The binder covers a surface made of a strand, the loops beside it and parts of the neighbouring helices on the F subunit of a vacuolar H+-transporting two-sector ATPase from Pseudomonadota. It is a 126-residue nanobody, numbered sequentially along its chain rather than by an antibody scheme. All structures and binding effects here come from calculation, not experiment.

Target sequence: MQAVAFIGDELSATGFRLAGAAVFIVPPSEAGEALETARAESELVLIAAAHARTVSADLLDEALRSVRPLTVVVEDVLSRQPPPDLELEMRRALGVEIA

Starting design, the first lead: EVQLVESGGGLVQPGGSLRLSCAASGRTSMIQTMAWFRQAPGQEREFVAGIFVHDGTTLYADSVRGRFTNSRDNSKNTLYLQMNSLRAEDTAVYYCAAAPYSNIRGYNLPENYHYWGQGTLVTVSS

Backbone model:
């Protein structure tokens, strides 16, 4: 079982990979399949906005309403720079030992 | 949807060499991790070597480090395991495995792999 999964493109995945997330680097057309897999095996699922737009409305709605696992749509970090402390807080929450 | 076929197993004397191949077919674009596992009779399946597709990072079990080399031909979707200095303890069925994600902390866990080959037998015996 994975603590965190991330679904997105390679650039968006970089920080999540370093944090120890299970990383699905897929084209948006495969996002639905990736989301189903991630939800079965993870406690928290993060999905990039571009990928979430291609997932069927029923699947996405089910994912967003679910308490376990929790699913969150995230925007491209490079397009929308997060506050400096947000990245640190996420790394601490995931228990990452990488500097 | 992903099919993995191993080849190259056989009988070899201690100190010898074998090269295993794992050909992937089907929806191979979804493969992000490939690995070799092995299982001796009465033992649990154990990690041997792995590779992350996106950056080519390779990982080895301590028991094979320096003797086995894992490599991948991206153009053919084929994973290779060059096994040198073989010992009786290396006798096992060797399995190719693949996963649709990479996980730097769970790469050695069989439960994190979704697709498995049928296995190829390697016997090291004098």
């Amino acid at each position: 079982m994975q603590a965190v999964a991330f679904i997105g493109d390679e650039l968006s995945a970089t920080g999540f990979r370093l944090a120890g997330a299970a990383v699905f680097i897929v084209p948006p057309s495969e996002a639905g399949e990736a989301l189903e897999t991630a939800r079965a095996e993870s406690e928290l699922v993060l999905i990039a906005a571009a990928h979430a737009r291609t997932v069927s409305a029923d699947l996405l709605d089910e994912a967003l309403r679910s308490v376990r696992p929790l699913t969150v749509v995230v925007e491209d970090v490079l397009s929308r720079q997060p506050p400096p402390d947000l990245e640190l807080e996420m790394r601490r929450a995931l228990g990452v030992e990488i500097a | 949807e992903v099919q993995l076929v191993e080849s190259g197993g056989g009988l070899v004397q201690p100190g010898g060499s074998l090269r295993l191949s794992c050909a992937a077919s089907g929806r191979t674009s979804m493969i992000q991790t490939m690995a070799w596992f092995r299982q001796a009779p009465g033992q649990e399946r154990e990690f041997v070597a792995g590779i992350f597709v996106h950056d080519g990072t390779t990982l080895y079990a301590d028991s094979v480090r320096g003797r086995f080399t894992n490599s991948r031909d991206n153009s053919k979707n084929t994973l290779y395991l060059q096994m040198n200095s073989l010992r009786a303890e290396d006798t096992a069925v060797y399995y190719c495995a693949a996963a649709p994600y990479s996980n730097i902390r769970g790469y050695n866990l069989p439960e994190n792999y979704h697709y498995w080959g049928q296995g190829t037998l390697v016997t090291v015996s004098s």

The target's strand runs from A22 to V26, with Q2 and the helical residues R17, E30, E33, T37 and E41 around it.

## Round 1: Q32G

Here's the takeaway for Q32G: predicted binding improves. In CDR1, Q32 lies against the target's F24 and I25 and hydrogen-bonds to the I25 backbone, while glycine makes no lasting contact. However, the binder's S29 now meets target P27, and its M30 meets target V26 and E30. Removing the side chain may let the loop settle closer. Q32G joins the current lead.

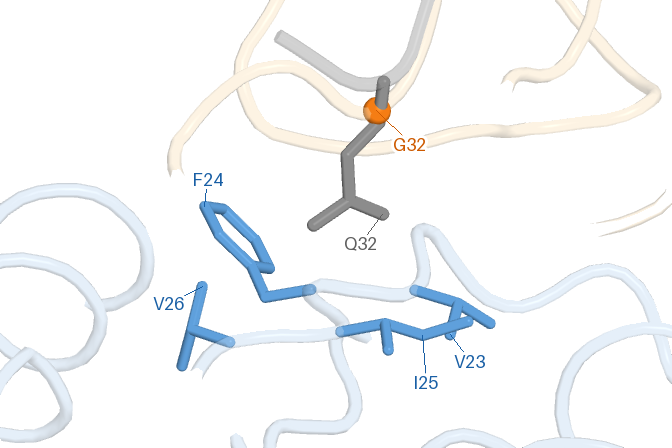
Q32G beside target F24 and I25, with the old side chain gray, the new one orange and target residues blue. Here and below, any dashes link polar atoms that lie close in one sampled model; a bond that most other predictions lack is treated as absent in the text.

## Round 2: P100F and R105L

P100F with R105L leaves the nanobody a weaker predicted binder than the current lead. In CDR3, F100 keeps proline's contact with target F24 and adds T37, while L105 rests on target G20, which arginine only grazes. The binder's F52 gains target R17, but its S29 loses target P27. The added contacts bring no benefit, and neither edit is kept.

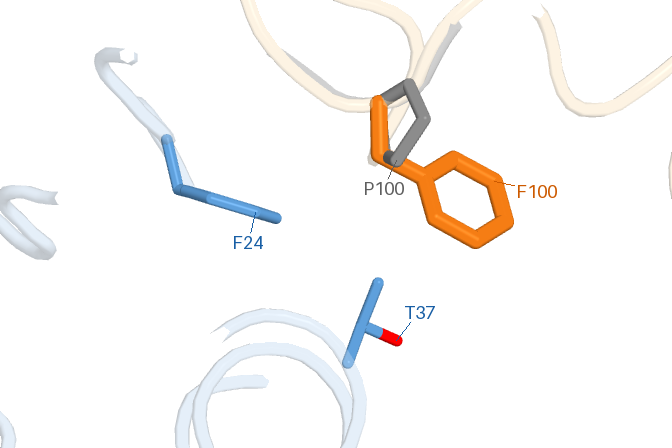
P100F with target F24 and T37.

## Round 3: N103V

Carrying N103V, the binder is severely impaired in predicted binding relative to the current lead. N103 in CDR3 hydrogen-bonds to target Q2 and touches A22. With valine, the binder cannot be placed reliably, so its new contacts are unknown. Valine's side chain cannot hydrogen-bond, which suggests that the small amide matters here. N103 stays.

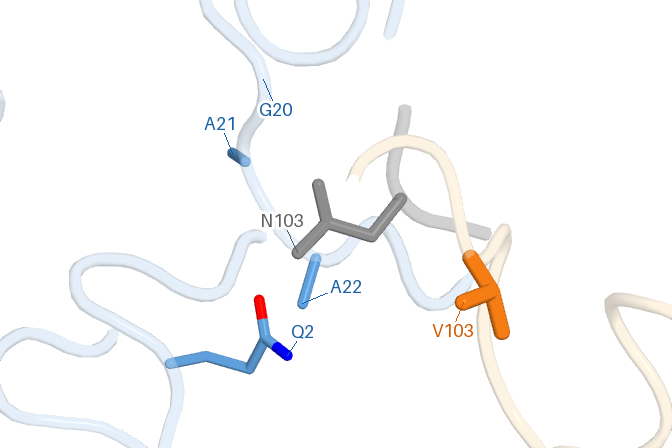
N103V near target Q2, G20, A21 and A22.

## Round 4: P100L and R105L

Relative to the current lead, P100L with R105L gives a roughly equivalent binder in the prediction. Leucine touches target F24 just as proline does. L105 again sits on target G20, and the binder's S29 again loses target P27. Since round 2 shares R105L, its poorer result points to phenylalanine suiting position 100 less well than leucine. The lead is unchanged.

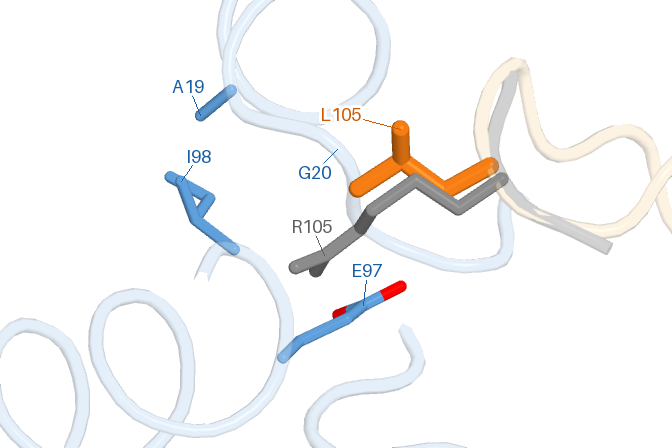
R105L near target A19 and G20.

## Round 5: R27I

The computed outcome of R27I for engagement of the target is essentially no change. R27 in CDR1 forms salt bridges with target E30 and E33, which isoleucine only brushes, while the binder's M30 gains target A34. The bridges seem dispensable, perhaps because water competes for these charges or the new contact compensates. The lead keeps R27.

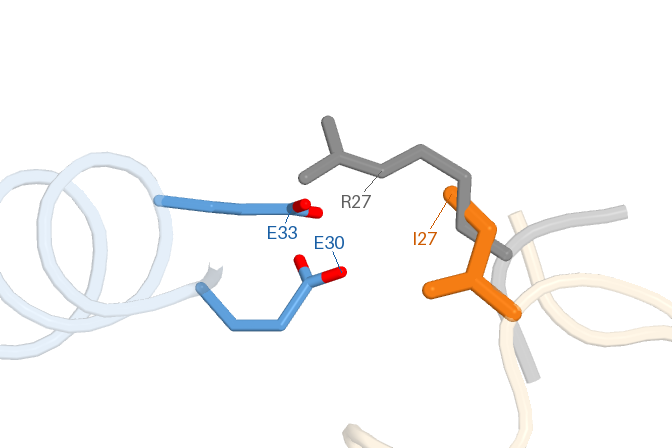
R27I with target E30 and E33.

## Round 6: S102G

Here's the takeaway for S102G: modelled binding deteriorates. Both serine and glycine at this CDR3 position make a backbone-to-backbone hydrogen bond with target V23. Elsewhere, the binder's M30 trades target V26 for A34. Glycine may loosen a segment that needs to lie steadily along the strand, though the contacts do not establish this. The edit is dropped.

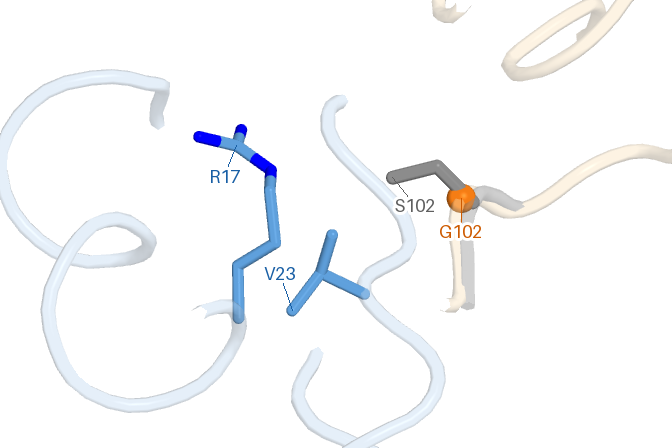
S102G with target R17 and V23.

## Round 7: P100G and N103H

P100G with N103H leaves the nanobody a far weaker binder in the prediction. In the current lead, P100 touches target F24, and N103 engages target Q2 and A22. The variant has no dependable placement. Added flexibility at 100 or a bulkier ring at 103 could be responsible, and the two cannot be separated. Both are discarded.

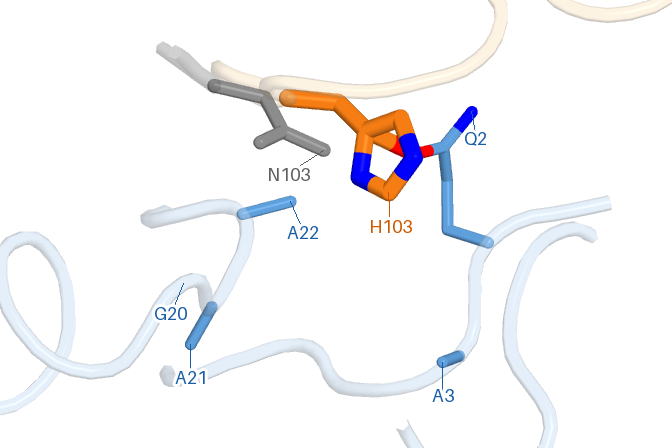
N103H near target Q2, G20, A21 and A22.

## Round 8: P100K

Carrying P100K, the binder is improved in predicted binding over the current lead. Lysine preserves proline's contact with target F24, adds a salt bridge to E33, and both touches and hydrogen-bonds to T37. Its shape seems well matched, with a hydrocarbon stem for the aromatic ring and a charged tip for the helix. P100K is carried forward.

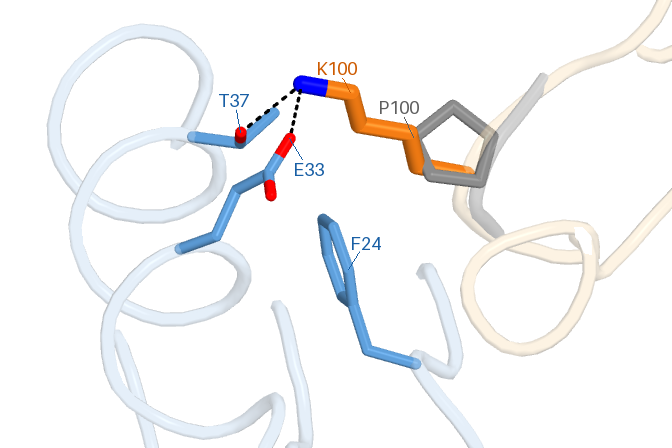
P100K with target F24, E33 and T37.

## Round 9: D55I and R105Y

Relative to the current lead, D55I with R105Y makes an about equally good binder, as modelled. In CDR2, the salt bridge from D55 to target R17 gives way to nonpolar contact with the same residue. Y105 lies on target G20, whereas arginine only skims target L94. Both positions may be tolerant, or the effects may cancel. Neither edit is adopted.

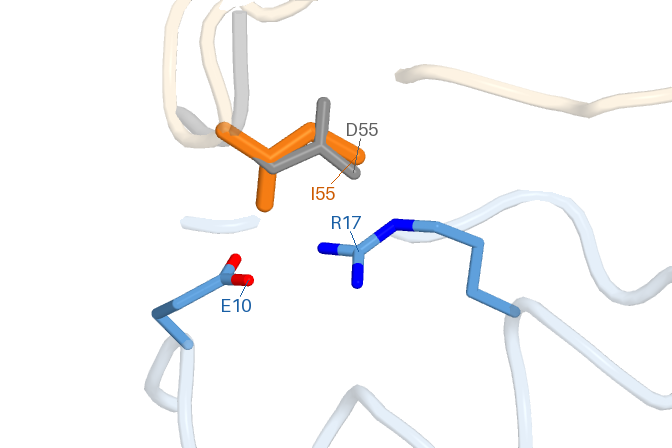
D55I with target E10 and R17.

## Round 10: R27Y and H54M

The predicted outcome of R27Y with H54M is a large loss of engagement. Y27 replaces the salt bridges to target E30 and E33 with contact and a hydrogen bond to E30. In CDR2, M54 touches target E10, R17 and I25 but lacks histidine's hydrogen bond to the I25 backbone.

The binder's Y101 gains a hydrogen bond to target E41, while its S29 and K100 lose close contact with target P27 and T37, respectively. Given round 5, H54M is the likelier cause, but it is not isolated. The lead stands.

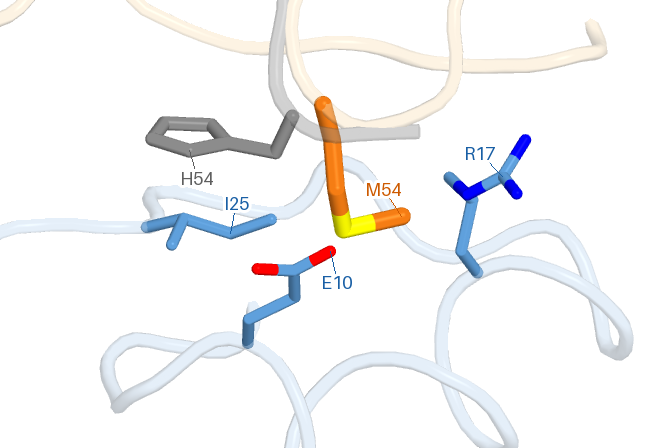
H54M with target E10, R17 and I25.

## Round 11: M30F

Here's the takeaway for M30F: computed binding deteriorates. The binder's M30 lies against target V26, E30 and E33, and phenylalanine keeps these and adds A34. The contacts do not explain the decline, although a rigid ring may fit the helix less comfortably than flexible methionine. M30 stays.

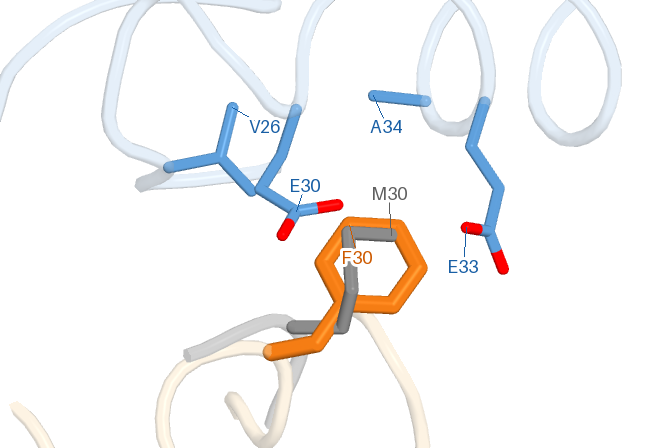
M30F with target V26, E30, E33 and A34.

## Round 12: S29K and N112F

S29K with N112F leaves the nanobody a weaker predicted binder. K29 still touches target P27 but loses serine's hydrogen bond to E30. In CDR3, F112 is as marginal at target Q2 as asparagine is. New hydrogen bonds, from binder Y101 to target E41 and binder N103 to the target's G20 backbone, apparently fail to compensate. Either edit could be responsible, and neither is kept.

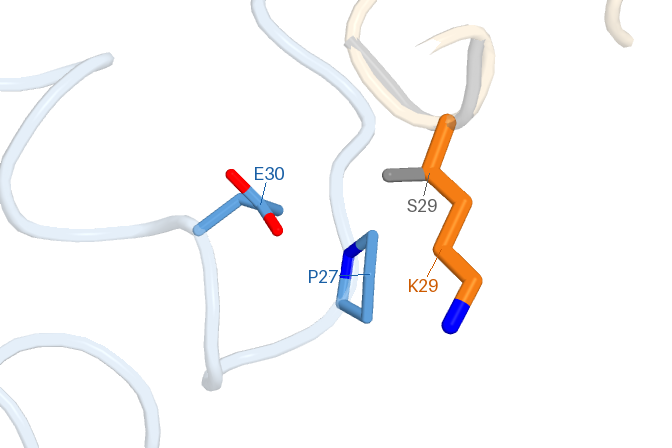
S29K with target P27 and E30.

## Round 13: Y101F and S102E

Carrying Y101F and S102E, the binder is improved in modelled binding over the current lead. F101 gives up tyrosine's hydrogen bond to target Q2 and its contact with V23, but stays against Q2, A22 and F24. E102 retains the backbone bond to target V23, rests against that residue and adds a salt bridge to R17. The binder's N112 also gains a hydrogen bond to target Q2.

The new charge pair is a plausible source of the gain, but neither edit is tested alone. Both enter the lead.

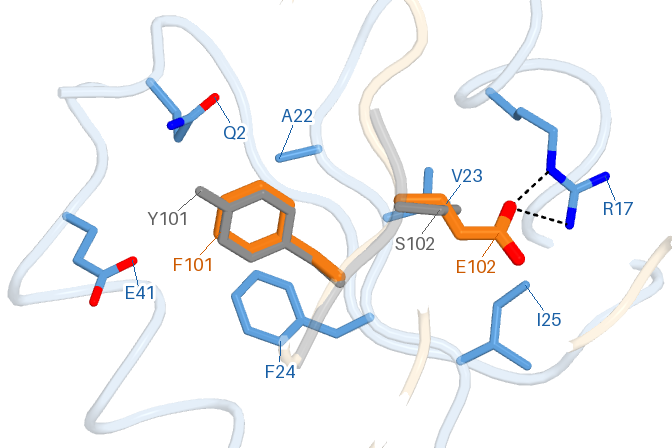
Y101F and S102E with target Q2, R17, A22, V23 and F24.

## Round 14: F101R

Relative to the current lead, F101R makes a much poorer predicted binder. Arginine keeps contact with target A22 and F24, exchanges Q2 for V23 and forms a salt bridge with E41. Even that bridge seems unable to replace a neutral ring on this largely nonpolar patch. F101 stays.

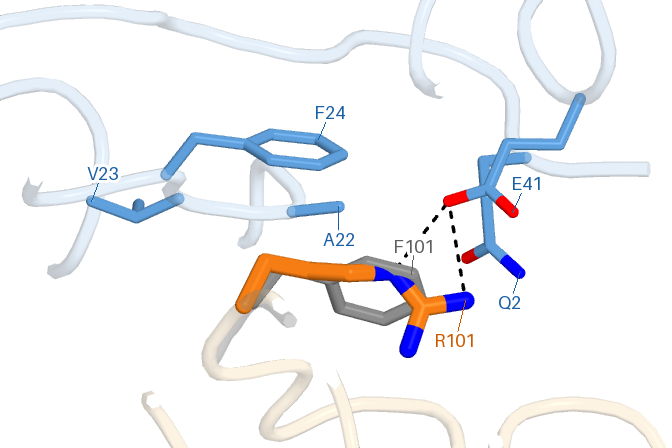
F101R with target Q2, A22, V23, F24 and E41.

## Round 15: K100N

The modelled outcome of K100N is a large loss of engagement. Asparagine still touches target F24, but lysine's links to E33 and T37 disappear, while the binder's R105 picks up target G20. The short, neutral side chain probably cannot reach across to the helix. The lead keeps K100.

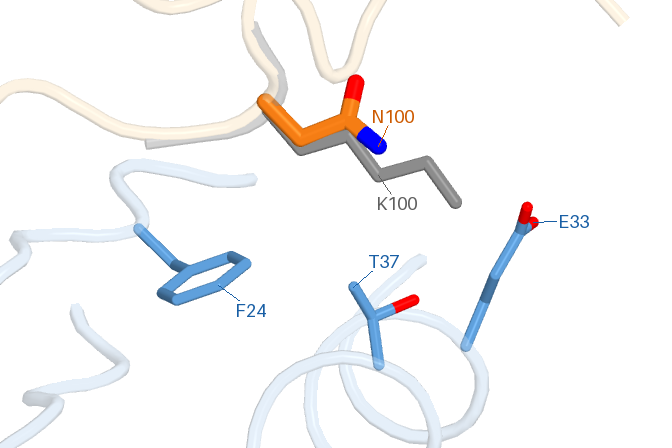
K100N with target F24, E33 and T37.

## Round 16: K100W

Here's the takeaway for K100W: predicted binding deteriorates sharply. Tryptophan covers target F24, E33, A34 and T37, but makes neither lysine's salt bridge nor its hydrogen bond. The binder's S29 also loses its hydrogen bond to target E30. As with phenylalanine in round 2, aromatic bulk appears ill suited here. The edit is dropped.

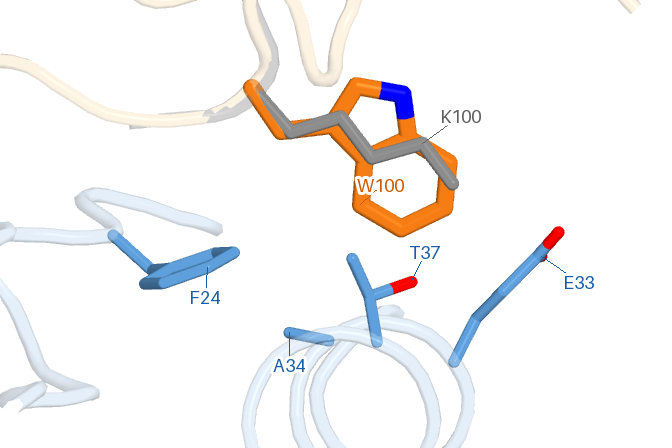
K100W with target F24, E33, A34 and T37.

## Round 17: F101E

F101E leaves the nanobody a weaker binder by prediction. Glutamate touches target A22 and F24, loses Q2 and puts a negative charge near E41. Binder D55 and R105 gain contact with target R17 and G20, respectively, while binder M30 loses target A34. Repulsion may contribute, but since arginine fares even worse, the missing ring is the likelier common cause. The lead is unchanged.

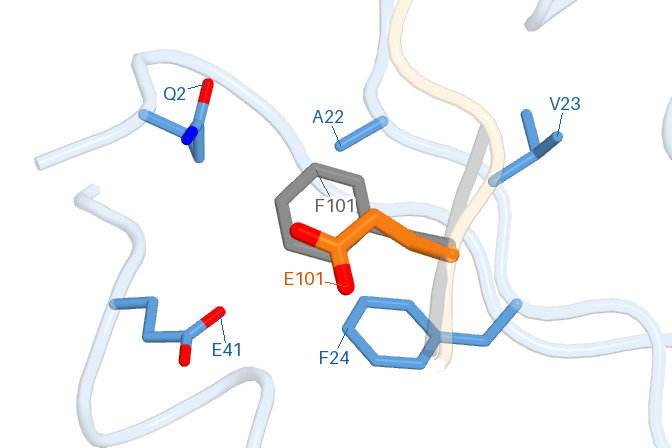
F101E with target Q2, A22, F24 and E41.

## Round 18: H54F and H114K

Carrying H54F and H114K, the binder is greatly impaired in computed binding against the current lead. F54 touches target E10 and I25 without histidine's bond to the I25 backbone. In CDR3, K114 hardly reaches target E41, to which H114 hydrogen-bonds. The binder's K100 also loses its hold on target T37. The result echoes round 10 in implicating position 54, though H114K may contribute. Neither edit is kept.

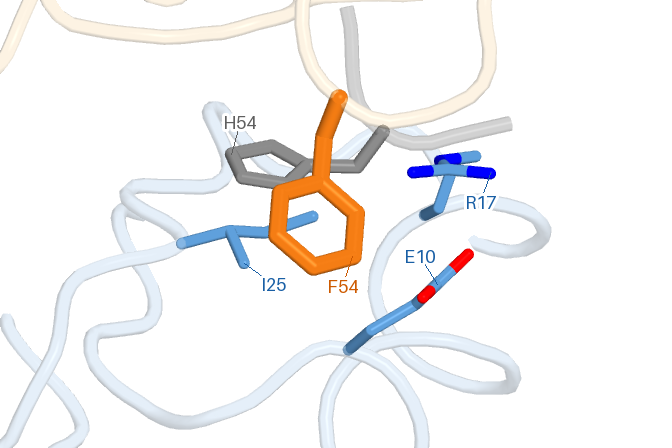
H54F with target E10, R17 and I25.

## The final design and its interface

The best design comes from round 13 and carries Q32G, P100K, Y101F and S102E. Its interface is modelled with confidence, and it is predicted to bind far better than the start.

Final sequence: EVQLVESGGGLVQPGGSLRLSCAASGRTSMIGTMAWFRQAPGQEREFVAGIFVHDGTTLYADSVRGRFTNSRDNSKNTLYLQMNSLRAEDTAVYYCAAAKFENIRGYNLPENYHYWGQGTLVTVSS

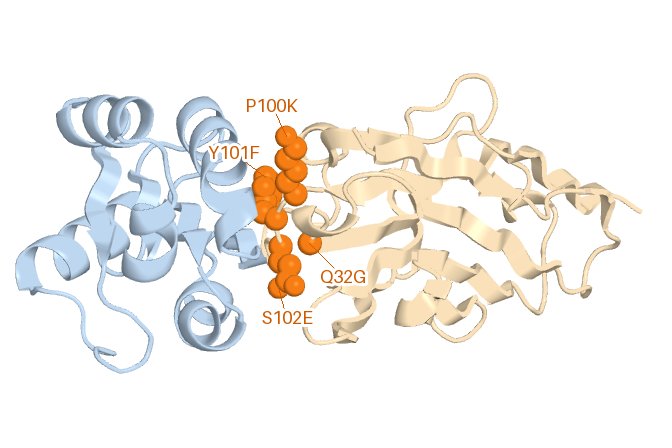
The whole final complex, with the target pale blue, the binder pale orange and side chains that differ from the start as orange spheres.

The predictions favor an interface built on binder positions 100 to 103. Position 100 does best with lysine, spanning target F24, E33 and T37. Position 101 suits a neutral aromatic ring over target A22 and F24. Position 102 bonds to the backbone of target V23, and glutamate there also reaches R17. Position 103 favors asparagine facing target Q2.

Around this core, the predictions favor glycine over glutamine at binder position 32 and methionine over phenylalanine at 30. On evidence from paired edits only, they also favor keeping the hydrogen bonds from binder S29, H54 and H114 to target E30, the I25 backbone and E41, respectively. Binder positions 27, 55 and 105 appear more forgiving.

The substitutions to avoid, by these predictions, are aromatic or short neutral side chains in place of K100, either charge at 101, glycine at 102, valine at 103 and probably nonpolar residues at 54. Touching more of this target is no guarantee of better predicted binding, especially when it costs a well-placed polar bond.